# Designing a minibinder against a SiaC family domain

An aspartate stands on one of the target's helices, a negative charge beside a stretch of hydrophobic side chains. The target is a SiaC family regulatory phosphoprotein domain-containing protein from Cytophagales, and the binder is an 83-residue miniprotein. None of these binders has been made or assayed, so every structure and binding effect is a prediction.

Target sequence: MKSLLIESTPYTPKVWLDTKTNIFEISGESYSDDTVAFFEPIMEWLQEFLTKNTQPIEFNFCMNYLNTGTSKRFVMIISILEDYYKSSKVWTEVNWFVHTDDADIMTIGEDFQEYFETIPINIKFIRE

Starting binder: NSKSYKDKTALERLRDFPKWYRQLIKDRYGVKVEENDSKFDKNYYYDEKEDKIKPKPDGVSQRGLLRLFLKSLKEYKELAAKQ

A model of the two together, with the target as the first chain:
């Protein structure tokens, strides 16, 4: 299955789902009012990919800003990954990257860790 | 059990939840939430202590709305698992 690349815009993040390495990344800022339309094809691509995948997955979130609508979409993406991890037993992990002084981004990651009981969600700090 | 919540793919389950969530918020708090309307996220917050959705004052984090969403998703999963 071909890798998925969506370049960033001023209102939407970069998406790089690299099937050669199984290192997946969503990064940048998300201010869009239409988060459903942006993320729905990404979730559909991911669900199709997971029906074929047998290799470990590293899913990285490197956000500078996200609105609540985006955080709800991230919950849905992580739900897809957790379901896959539980059913396939293929190692699947999430890395939540936080700039050192960003309490809002940190707290979202902690809320995800509290909610998702099975999939590893690792909070990682970005040094400047 | 192919019809239980546990037998559905994650994507199938996630497609059903937004309608249920919007209806729950309307029924429980009297606030309309449309799927593509970010004005809800911008203009409102969830007061966990009072269990109410209120107009968002300046300086209040959107964290409460995410926590309400996560709480609602857990409730949805539990209800669906009892079928």
């Amino acid at each position: 299955m071909k890798s998925l690349l969506i370049e960033s815009t001023p209102y939407t993040p970069k998406v790089w789902l690299d099937t050669k390495t199984n290192i997946f990344e969503i990064s940048g800022e998300s201010y869009s009012d239409d988060t459903v339309a942006f993320f729905e094809p990404i979730m559909e691509w991911l669900q199709e990919f997971l029906t074929k995948n047998t290799q470990p997955i590293e899913f990285n979130f490197c956000m500078n800003y996200l609105n609540t609508g985006t955080s709800k979409r991230f919950v849905m993406i992580i739900s897809i990954l957790e379901d896959y991890y539980k059913s396939s037993k293929v190692w699947t992990e999430v890395n939540w990257f936080v700039h050192t002084d960003d309490a809002d981004i940190m707290t979202i990651g902690e809320d995800f860790q509290e909610y998702f009981e099975t999939i590893p969600i690792n909070i990682k700090f970005i040094r400047e | 059990n192919s019809k239980s919540y546990k037998d559905k793919t994650a994507l199938e389950r996630l497609r059903d939840f937004p309608k249920w969530y919007r209806q729950l918020i309307k029924d429980r708090y009297g606030v309309k939430v449309e799927e593509n309307d970010s004005k809800f996220d911008k203009n409102y917050y969830y007061d966990e202590k009072e269990d109410k959705i209120k107009p968002k004052p300046d300086g209040v984090s959107q964290r409460g709305l995410l926590r309400l969403f996560l709480k609602s998703l857990k409730e949805y999963k539990e209800l669906a698992a009892k079928q």

The binder's first helix lies against target Met43, Met76 and Ile80, flanked by acidic residues. Its second helix meets target Asp33, Thr68 and Lys72. Its third runs across target Val75, Phe112, Tyr115 and that aspartate, Asp111.

Each variant carries one substitution in the binder and is compared with the baseline, the best design up to that point.

## The third helix and outlying loops

Problem. Arg67, on the binder's third helix, lies against target Asp111 and forms a salt bridge with it. What does Arg67→Asp do?

Solution. The predicted effect is strongly negative, and no reliable bound arrangement emerges. Reversing the charge probably turns an attraction to Asp111 into repulsion.

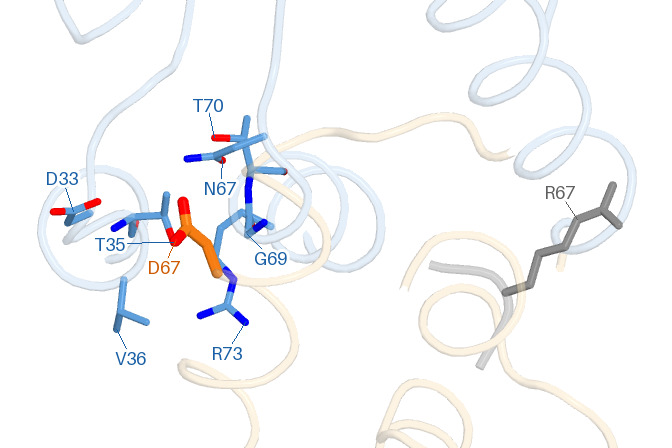
Arg67→Asp overlaid on the baseline pose, with the old side chain gray, the new one orange and target residues, including Asp33, Asn67 and Arg73, blue. Here and below, any dashes link polar atoms that lie close in one sampled model; only those that persist from model to model count as bonds in the text.

Problem. Asp7 sits in a loop before the first helix and makes no consistent target contact. How does Asp7→Glu fare?

Solution. This variant is expected to be a stronger binder and becomes the baseline. Glutamate keeps the charge and adds one methylene, but it also lacks a steady partner, so contacts do not explain the gain.

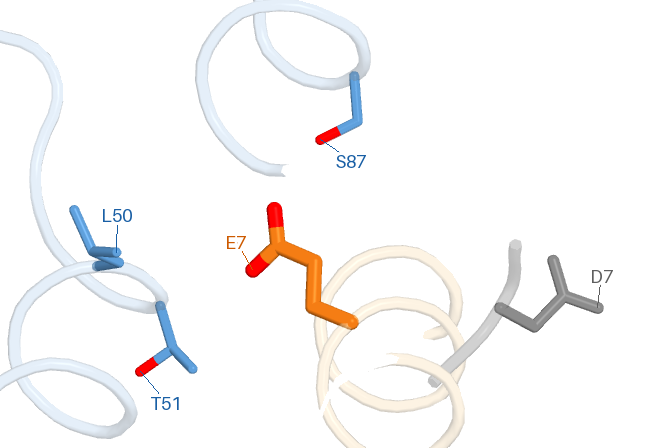
Asp7→Glu, with the old binder overlaid on the new pose, near target Leu50, Thr51 and Ser87.

Problem. Glu35, in the loop before the second helix, has no regular partner on the target. What follows from Glu35→Gln, which removes its charge?

Solution. The substitution is computed to be unfavorable and is dropped. Gln35 finds no partner either, while binder Arg67 loses its packing against target Asp111. Nothing directly links that distant change to position 35.

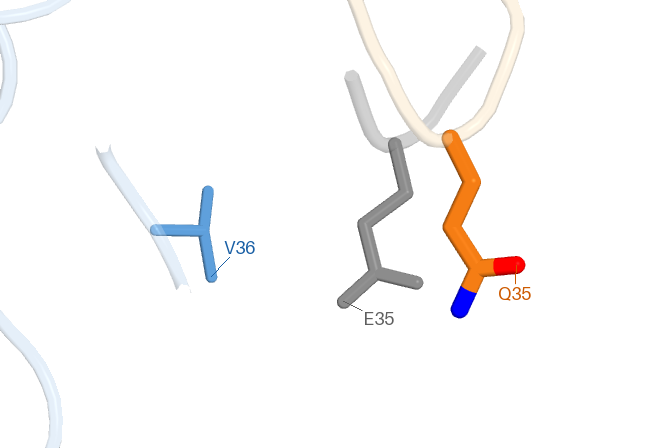
Glu35→Gln beside target Val36.

Problem. Leu70, on the third helix, nestles among target Val75, Asp111, Tyr115 and Phe116. What is the effect of Leu70→His?

Solution. A much weaker binder is expected, and its placement on the target is uncertain. A flat, polar imidazole likely suits this mostly hydrophobic patch less well than leucine does.

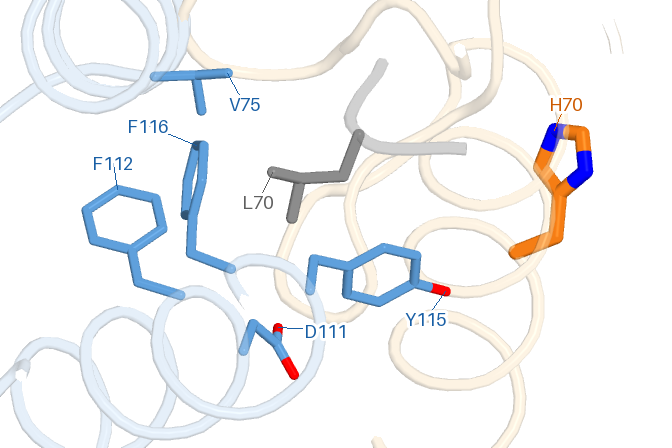
Leu70→His overlaid on the baseline pose, among target Val75, Asp111, Phe112, Tyr115 and Phe116.

## The first helix and the loop before the second

Problem. Leu14, on the first helix, rests against target Met76 and Ile80. What happens with Leu14→Ala?

Solution. The change is computed to be highly unfavorable, leaving no dependable model of the complex. Alanine's lone methyl group probably cannot fill the space against these two hydrophobic residues.

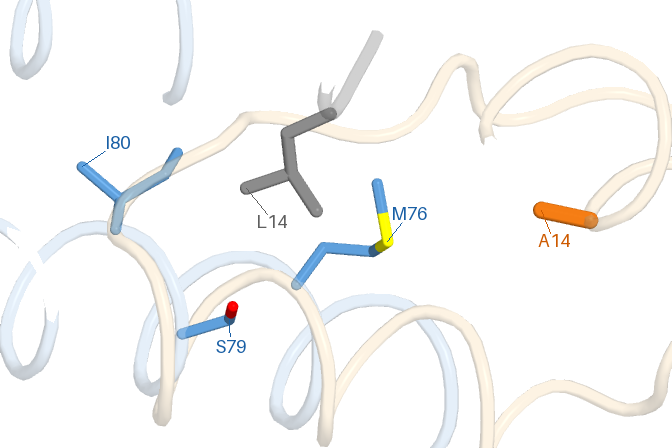
Leu14→Ala overlaid on the baseline pose, facing target Met76, Ser79 and Ile80.

Problem. Phe17 lies further along that helix, without a persistent target contact. How does Phe17→Leu compare?

Solution. Its predicted effect is strongly negative, with the binding mode left unresolved. Interface contacts offer no explanation. The ring may support the binder's own fold or position its neighbors.

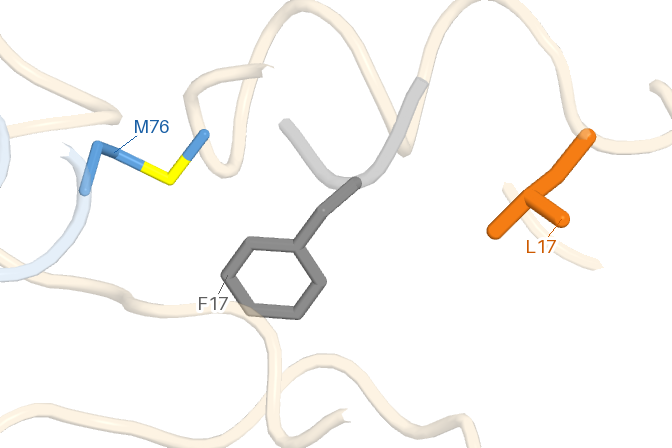
Phe17→Leu overlaid on the baseline pose, near target Met76.

Problem. Glu35→Lys puts a positive charge at the loop position that has no regular target partner. What results?

Solution. The variant is expected to be a far weaker binder and cannot be placed with confidence. Neutral glutamine was unfavorable and lysine is more so, which suggests that the negative charge helps, perhaps within the binder or through longer-range attraction to the target.

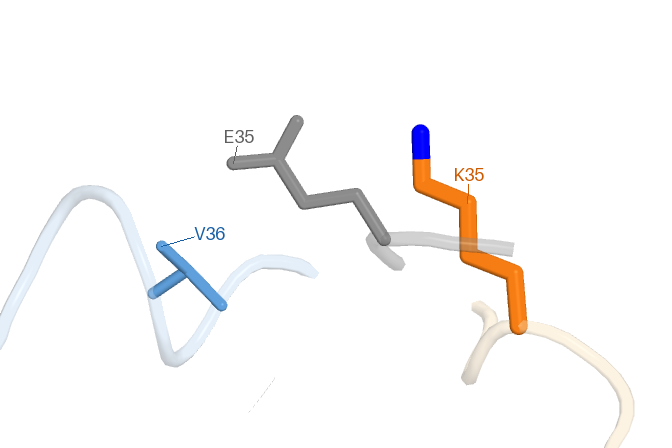
Glu35→Lys overlaid on the baseline pose, near target Val36.

Problem. Leu14→Tyr brings a larger side chain to the position touching target Met76 and Ile80. How does it perform?

Solution. The predicted effect is sharply negative, and no trustworthy pose is found. Tyrosine may be too bulky or too polar here. Together with the alanine variant, this points to a close fit around leucine.

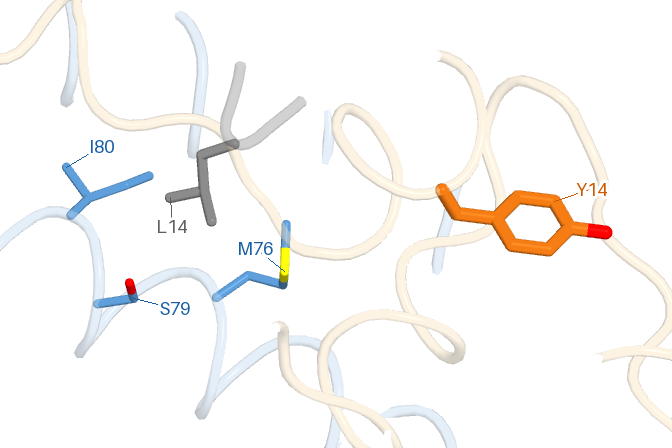
Leu14→Tyr overlaid on the baseline pose, facing target Met76, Ser79 and Ile80.

Problem. Arg15, on the first helix, forms salt bridges with target Glu40 and Glu44. What does Arg15→Tyr change?

Solution. It is computed to be very unfavorable, and the complex becomes uncertain. Tyrosine has no positive charge to offer the glutamates, so losing these bridges is the likely cause.

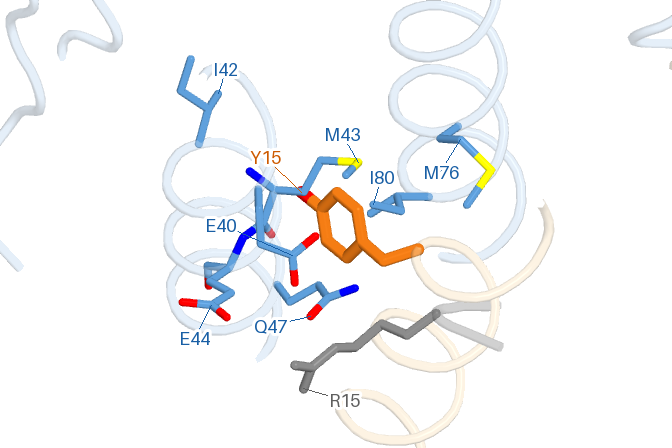
Arg15→Tyr overlaid on the baseline pose, near target Glu40, Met43, Glu44 and Gln47.

## Along the third helix and nearby loops

Problem. Arg63, early in the third helix, touches target Thr107 and Asp111 and makes a salt bridge with the latter. What comes of Arg63→Met?

Solution. Expect a much weaker binder, with no well-defined pose. Methionine keeps a long, flexible side chain but cannot form the bridge. This variant alone cannot show whether the missing charge or something particular to methionine is responsible.

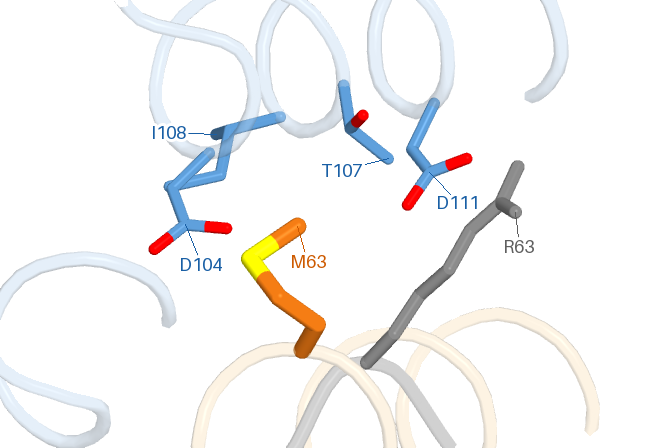
Arg63→Met near target Asp104, Thr107, Ile108 and Asp111.

Problem. Lys56 lies in the loop before the third helix and has no steady contact with the target. What does Lys56→Arg do?

Solution. The predicted effect is positive, and Arg56 joins Glu7 in the baseline. The arginine stays clear of the target, although binder Leu70 gains contact with target Phe112. Any benefit is probably indirect, perhaps through how the loop positions the helix.

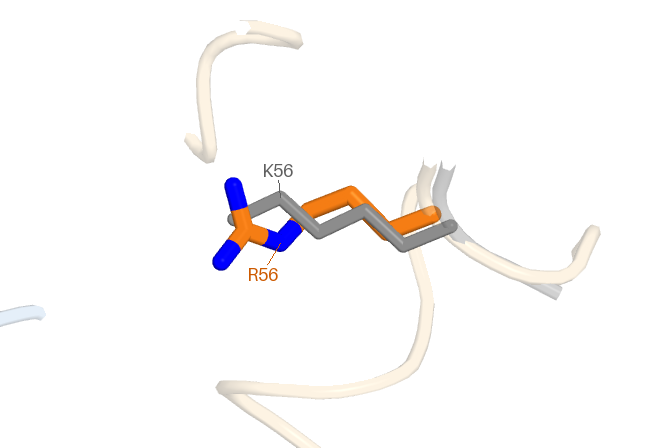
Lys56→Arg, with no target residue close enough to be drawn.

Problem. Leu66, on the third helix, contacts target Ser71, Ile108 and Phe112. How does the smaller, more polar side chain of Leu66→Thr fare?

Solution. The predicted effect is about neutral, so the baseline stands. Thr66 reaches only Ser71, and binder Thr9 and Ala10 lose contacts with target Gln47 and Ile80. Meanwhile, binder Asn36 engages target Asp33 and Asp34, and binder Asp37 pairs with target Arg73. These gains may offset the losses.

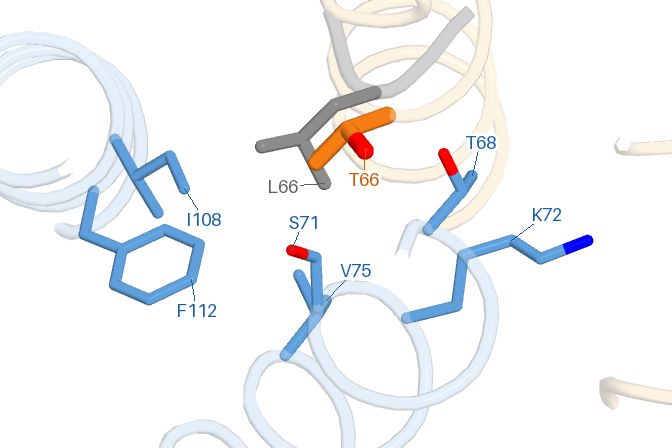
Leu66→Thr among target Ser71, Val75, Ile108 and Phe112.

Problem. Thr9, just before the first helix, leans against target Gln47. What happens when Thr9→Ser removes a methyl group?

Solution. Predicted binding is essentially unchanged, and Thr9 stays. Serine loses the Gln47 contact, and binder Ala10 disengages from target Gln47, Ile80 and Asp83. Binder Leu14, Phe17 and Asn36 pick up target Ser79, Met76 and Asp34, respectively, suggesting that this edge can trade contacts at little cost.

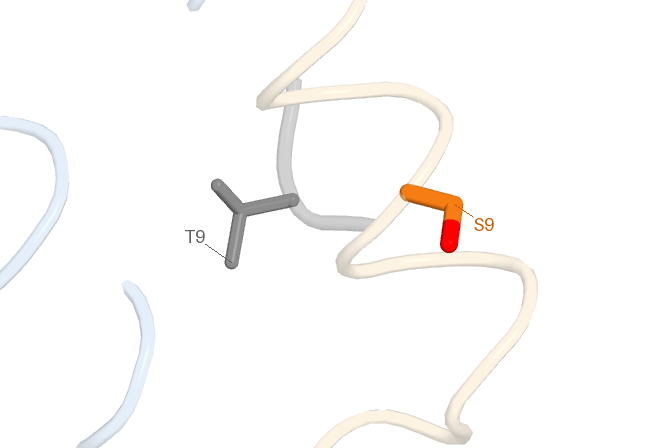
Thr9→Ser, with the old binder overlaid on the new pose and no target residue close enough to be drawn.

Problem. Phe69, on the third helix, lies over target Lys72 and Val75. What is the outcome of Phe69→Leu?

Solution. A weaker binder is expected, and phenylalanine is retained. Leucine touches the same residues, while binder Asp41 gains a hydrogen bond to target Thr68 and binder Leu73 meets target Phe116. The broad ring probably covers valine and the lysine's hydrocarbon stem more fully.

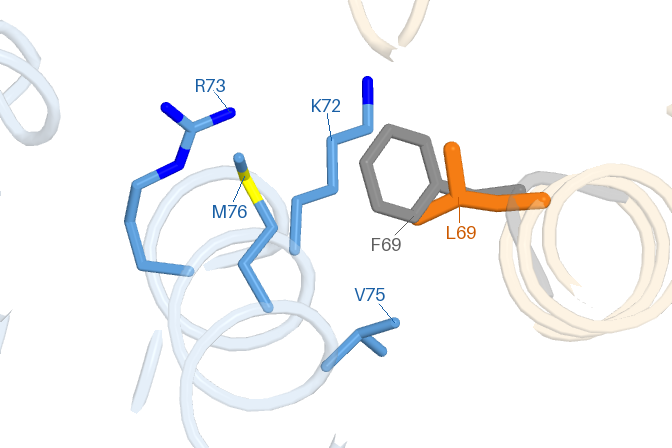
Phe69→Leu beside target Lys72, Arg73, Val75 and Met76.

Problem. In the current baseline, Arg67 lies against target Asp111 and forms salt bridges with both it and Glu114. How does the polar but neutral Arg67→Gln compare?

Solution. It is computed to be strongly unfavorable. Glutamine only grazes Asp111, and the binder shifts. Its Leu73 gains target Tyr115, but its Pro18 loses target Met76 and its Leu70 loses target Phe112 and Phe116. Since aspartate also fares badly, the position seems to need arginine's positive charge and reach.

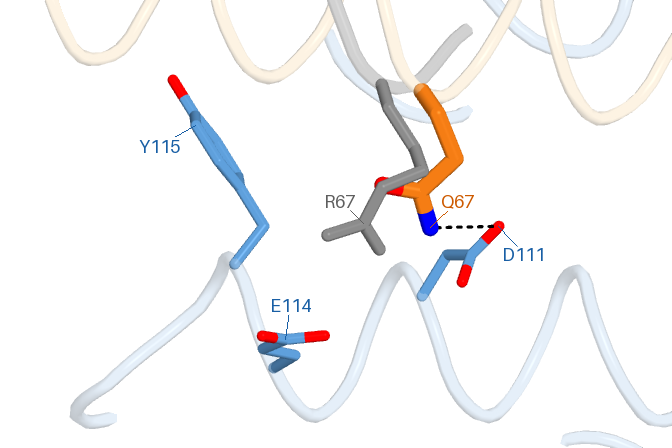
Arg67→Gln facing target Asp111, Glu114 and Tyr115.

## Both sides of the hydrophobic patch

Problem. Pro18, in the first helix, touches target Met76. What does Pro18→Tyr do?

Solution. The substitution is computed to be favorable and enters the baseline. Tyrosine keeps Met76 and also reaches target Val36. Binder Leu14 adds target Ser79, and binder Asn36 engages target Asp33 and Asp34, though binder Leu11, Arg67 and Leu70 each give up some packing. The ring likely covers more hydrophobic surface, and replacing proline may also steady the helix.

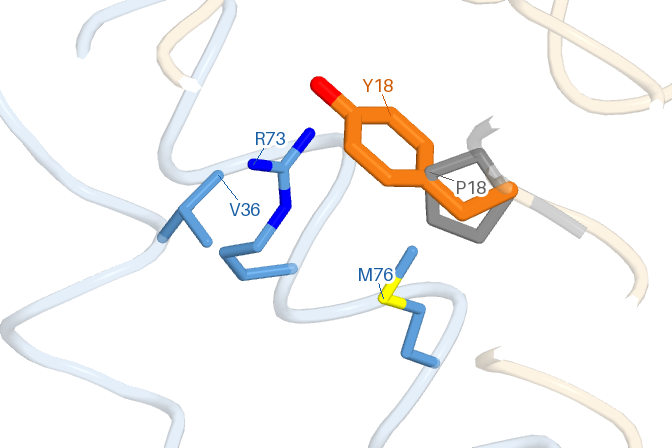
Pro18→Tyr near target Val36, Arg73 and Met76.

Problem. Leu11, on the first helix, contacts target Met43, Glu44 and Gln47, with a backbone hydrogen bond to Gln47. How does the isomer swap Leu11→Ile fare?

Solution. Its computed effect is negligible, and it is not adopted. Isoleucine preserves all these interactions, with small exchanges elsewhere, including a lost salt bridge between binder Lys42 and target Asp33. The site apparently accepts either branching pattern.

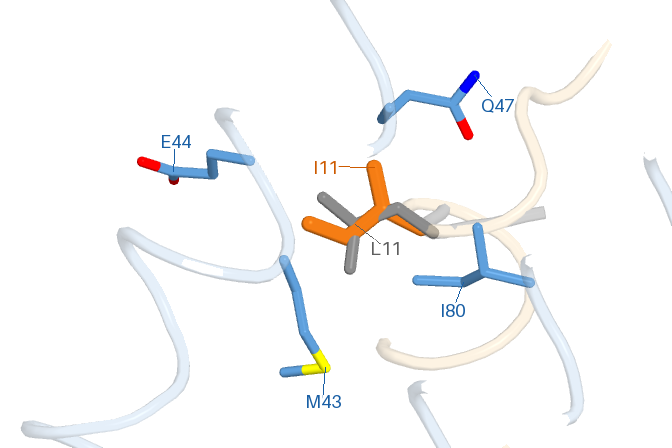
Leu11→Ile among target Met43, Glu44, Gln47 and Ile80.

Problem. Leu73, on the third helix, has target Tyr115 as its neighbor. What follows from Leu73→Tyr?

Solution. The variant is expected to bind about as well as the baseline, which is kept. Tyr73 leaves Tyr115 to touch and hydrogen-bond with target Ser79, while binder Lys77 loses its own bond to that serine. One partner seems simply to replace another.

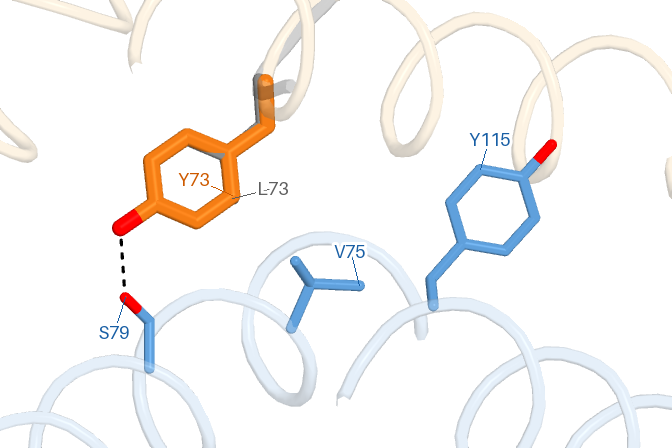
Leu73→Tyr near target Val75, Ser79 and Tyr115.

Problem. Arg63 now touches target Thr107 and forms a salt bridge with Asp111. What is the effect of Arg63→Leu?

Solution. Little change is predicted, and arginine remains. Leucine keeps Thr107 without the bridge. Binder Arg67 gains packing against target Asp111 but loses its bridge to Glu114, among other small changes. The charge at position 63 therefore looks dispensable here. Contacts do not explain why methionine fares so much worse, though it was tried on an earlier baseline.

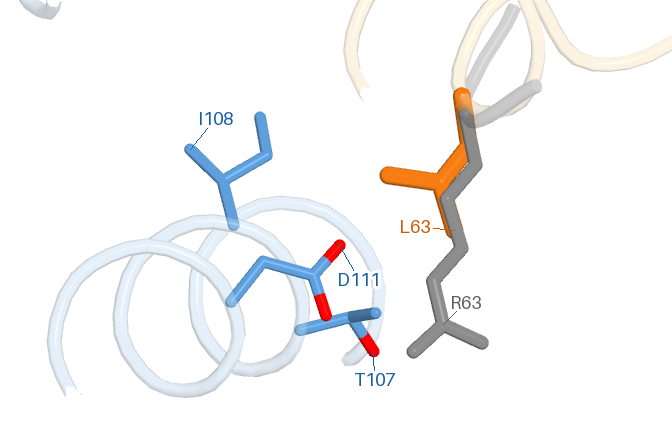
Arg63→Leu near target Thr107, Ile108 and Asp111.

## The resulting complex

The best design carries Asp7→Glu/Pro18→Tyr/Lys56→Arg. It is expected to be a much stronger binder than the starting design, and its interface is modelled with confidence. Of the three new side chains, only Tyr18 consistently touches the target.

Final binder: NSKSYKEKTALERLRDFYKWYRQLIKDRYGVKVEENDSKFDKNYYYDEKEDKIKPRPDGVSQRGLLRLFLKSLKEYKELAAKQ

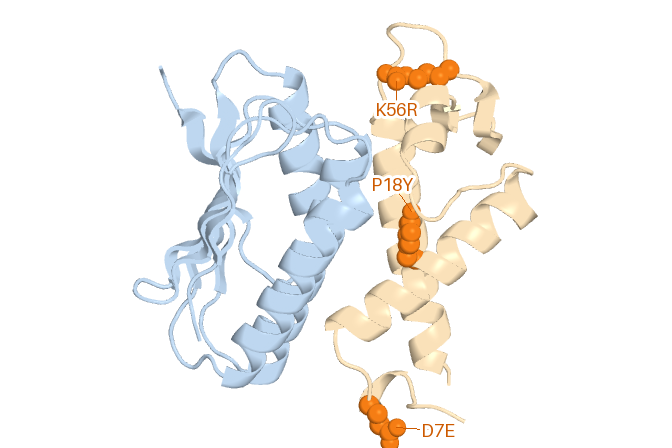
The final complex, with the target pale blue, the binder pale orange and side chains that differ from the start as orange spheres.

## What this target wants

The predictions favor a hydrophobic center flanked by positive charges. Binder Leu14 fits target Met76 and Ile80, and binder Leu70 fits target Val75 and Tyr115. Aromatic rings are preferred at binder position 69, over target Lys72 and Val75, and at 18, over target Val36 and Met76. Binder Arg15 pairs with target Glu40 and Glu44, and binder Arg67 with target Asp111 and Glu114.

The predictions argue against removing either of those charges, shrinking or enlarging Leu14, or putting histidine at 70. They also favor keeping binder Phe17 and Glu35, and adopting Glu7 and Arg56, despite their lack of steady target contacts. Binder positions 9, 11, 66 and 73 each tolerate the one alternative tried, while 63 accepts leucine but, on an earlier baseline, not methionine.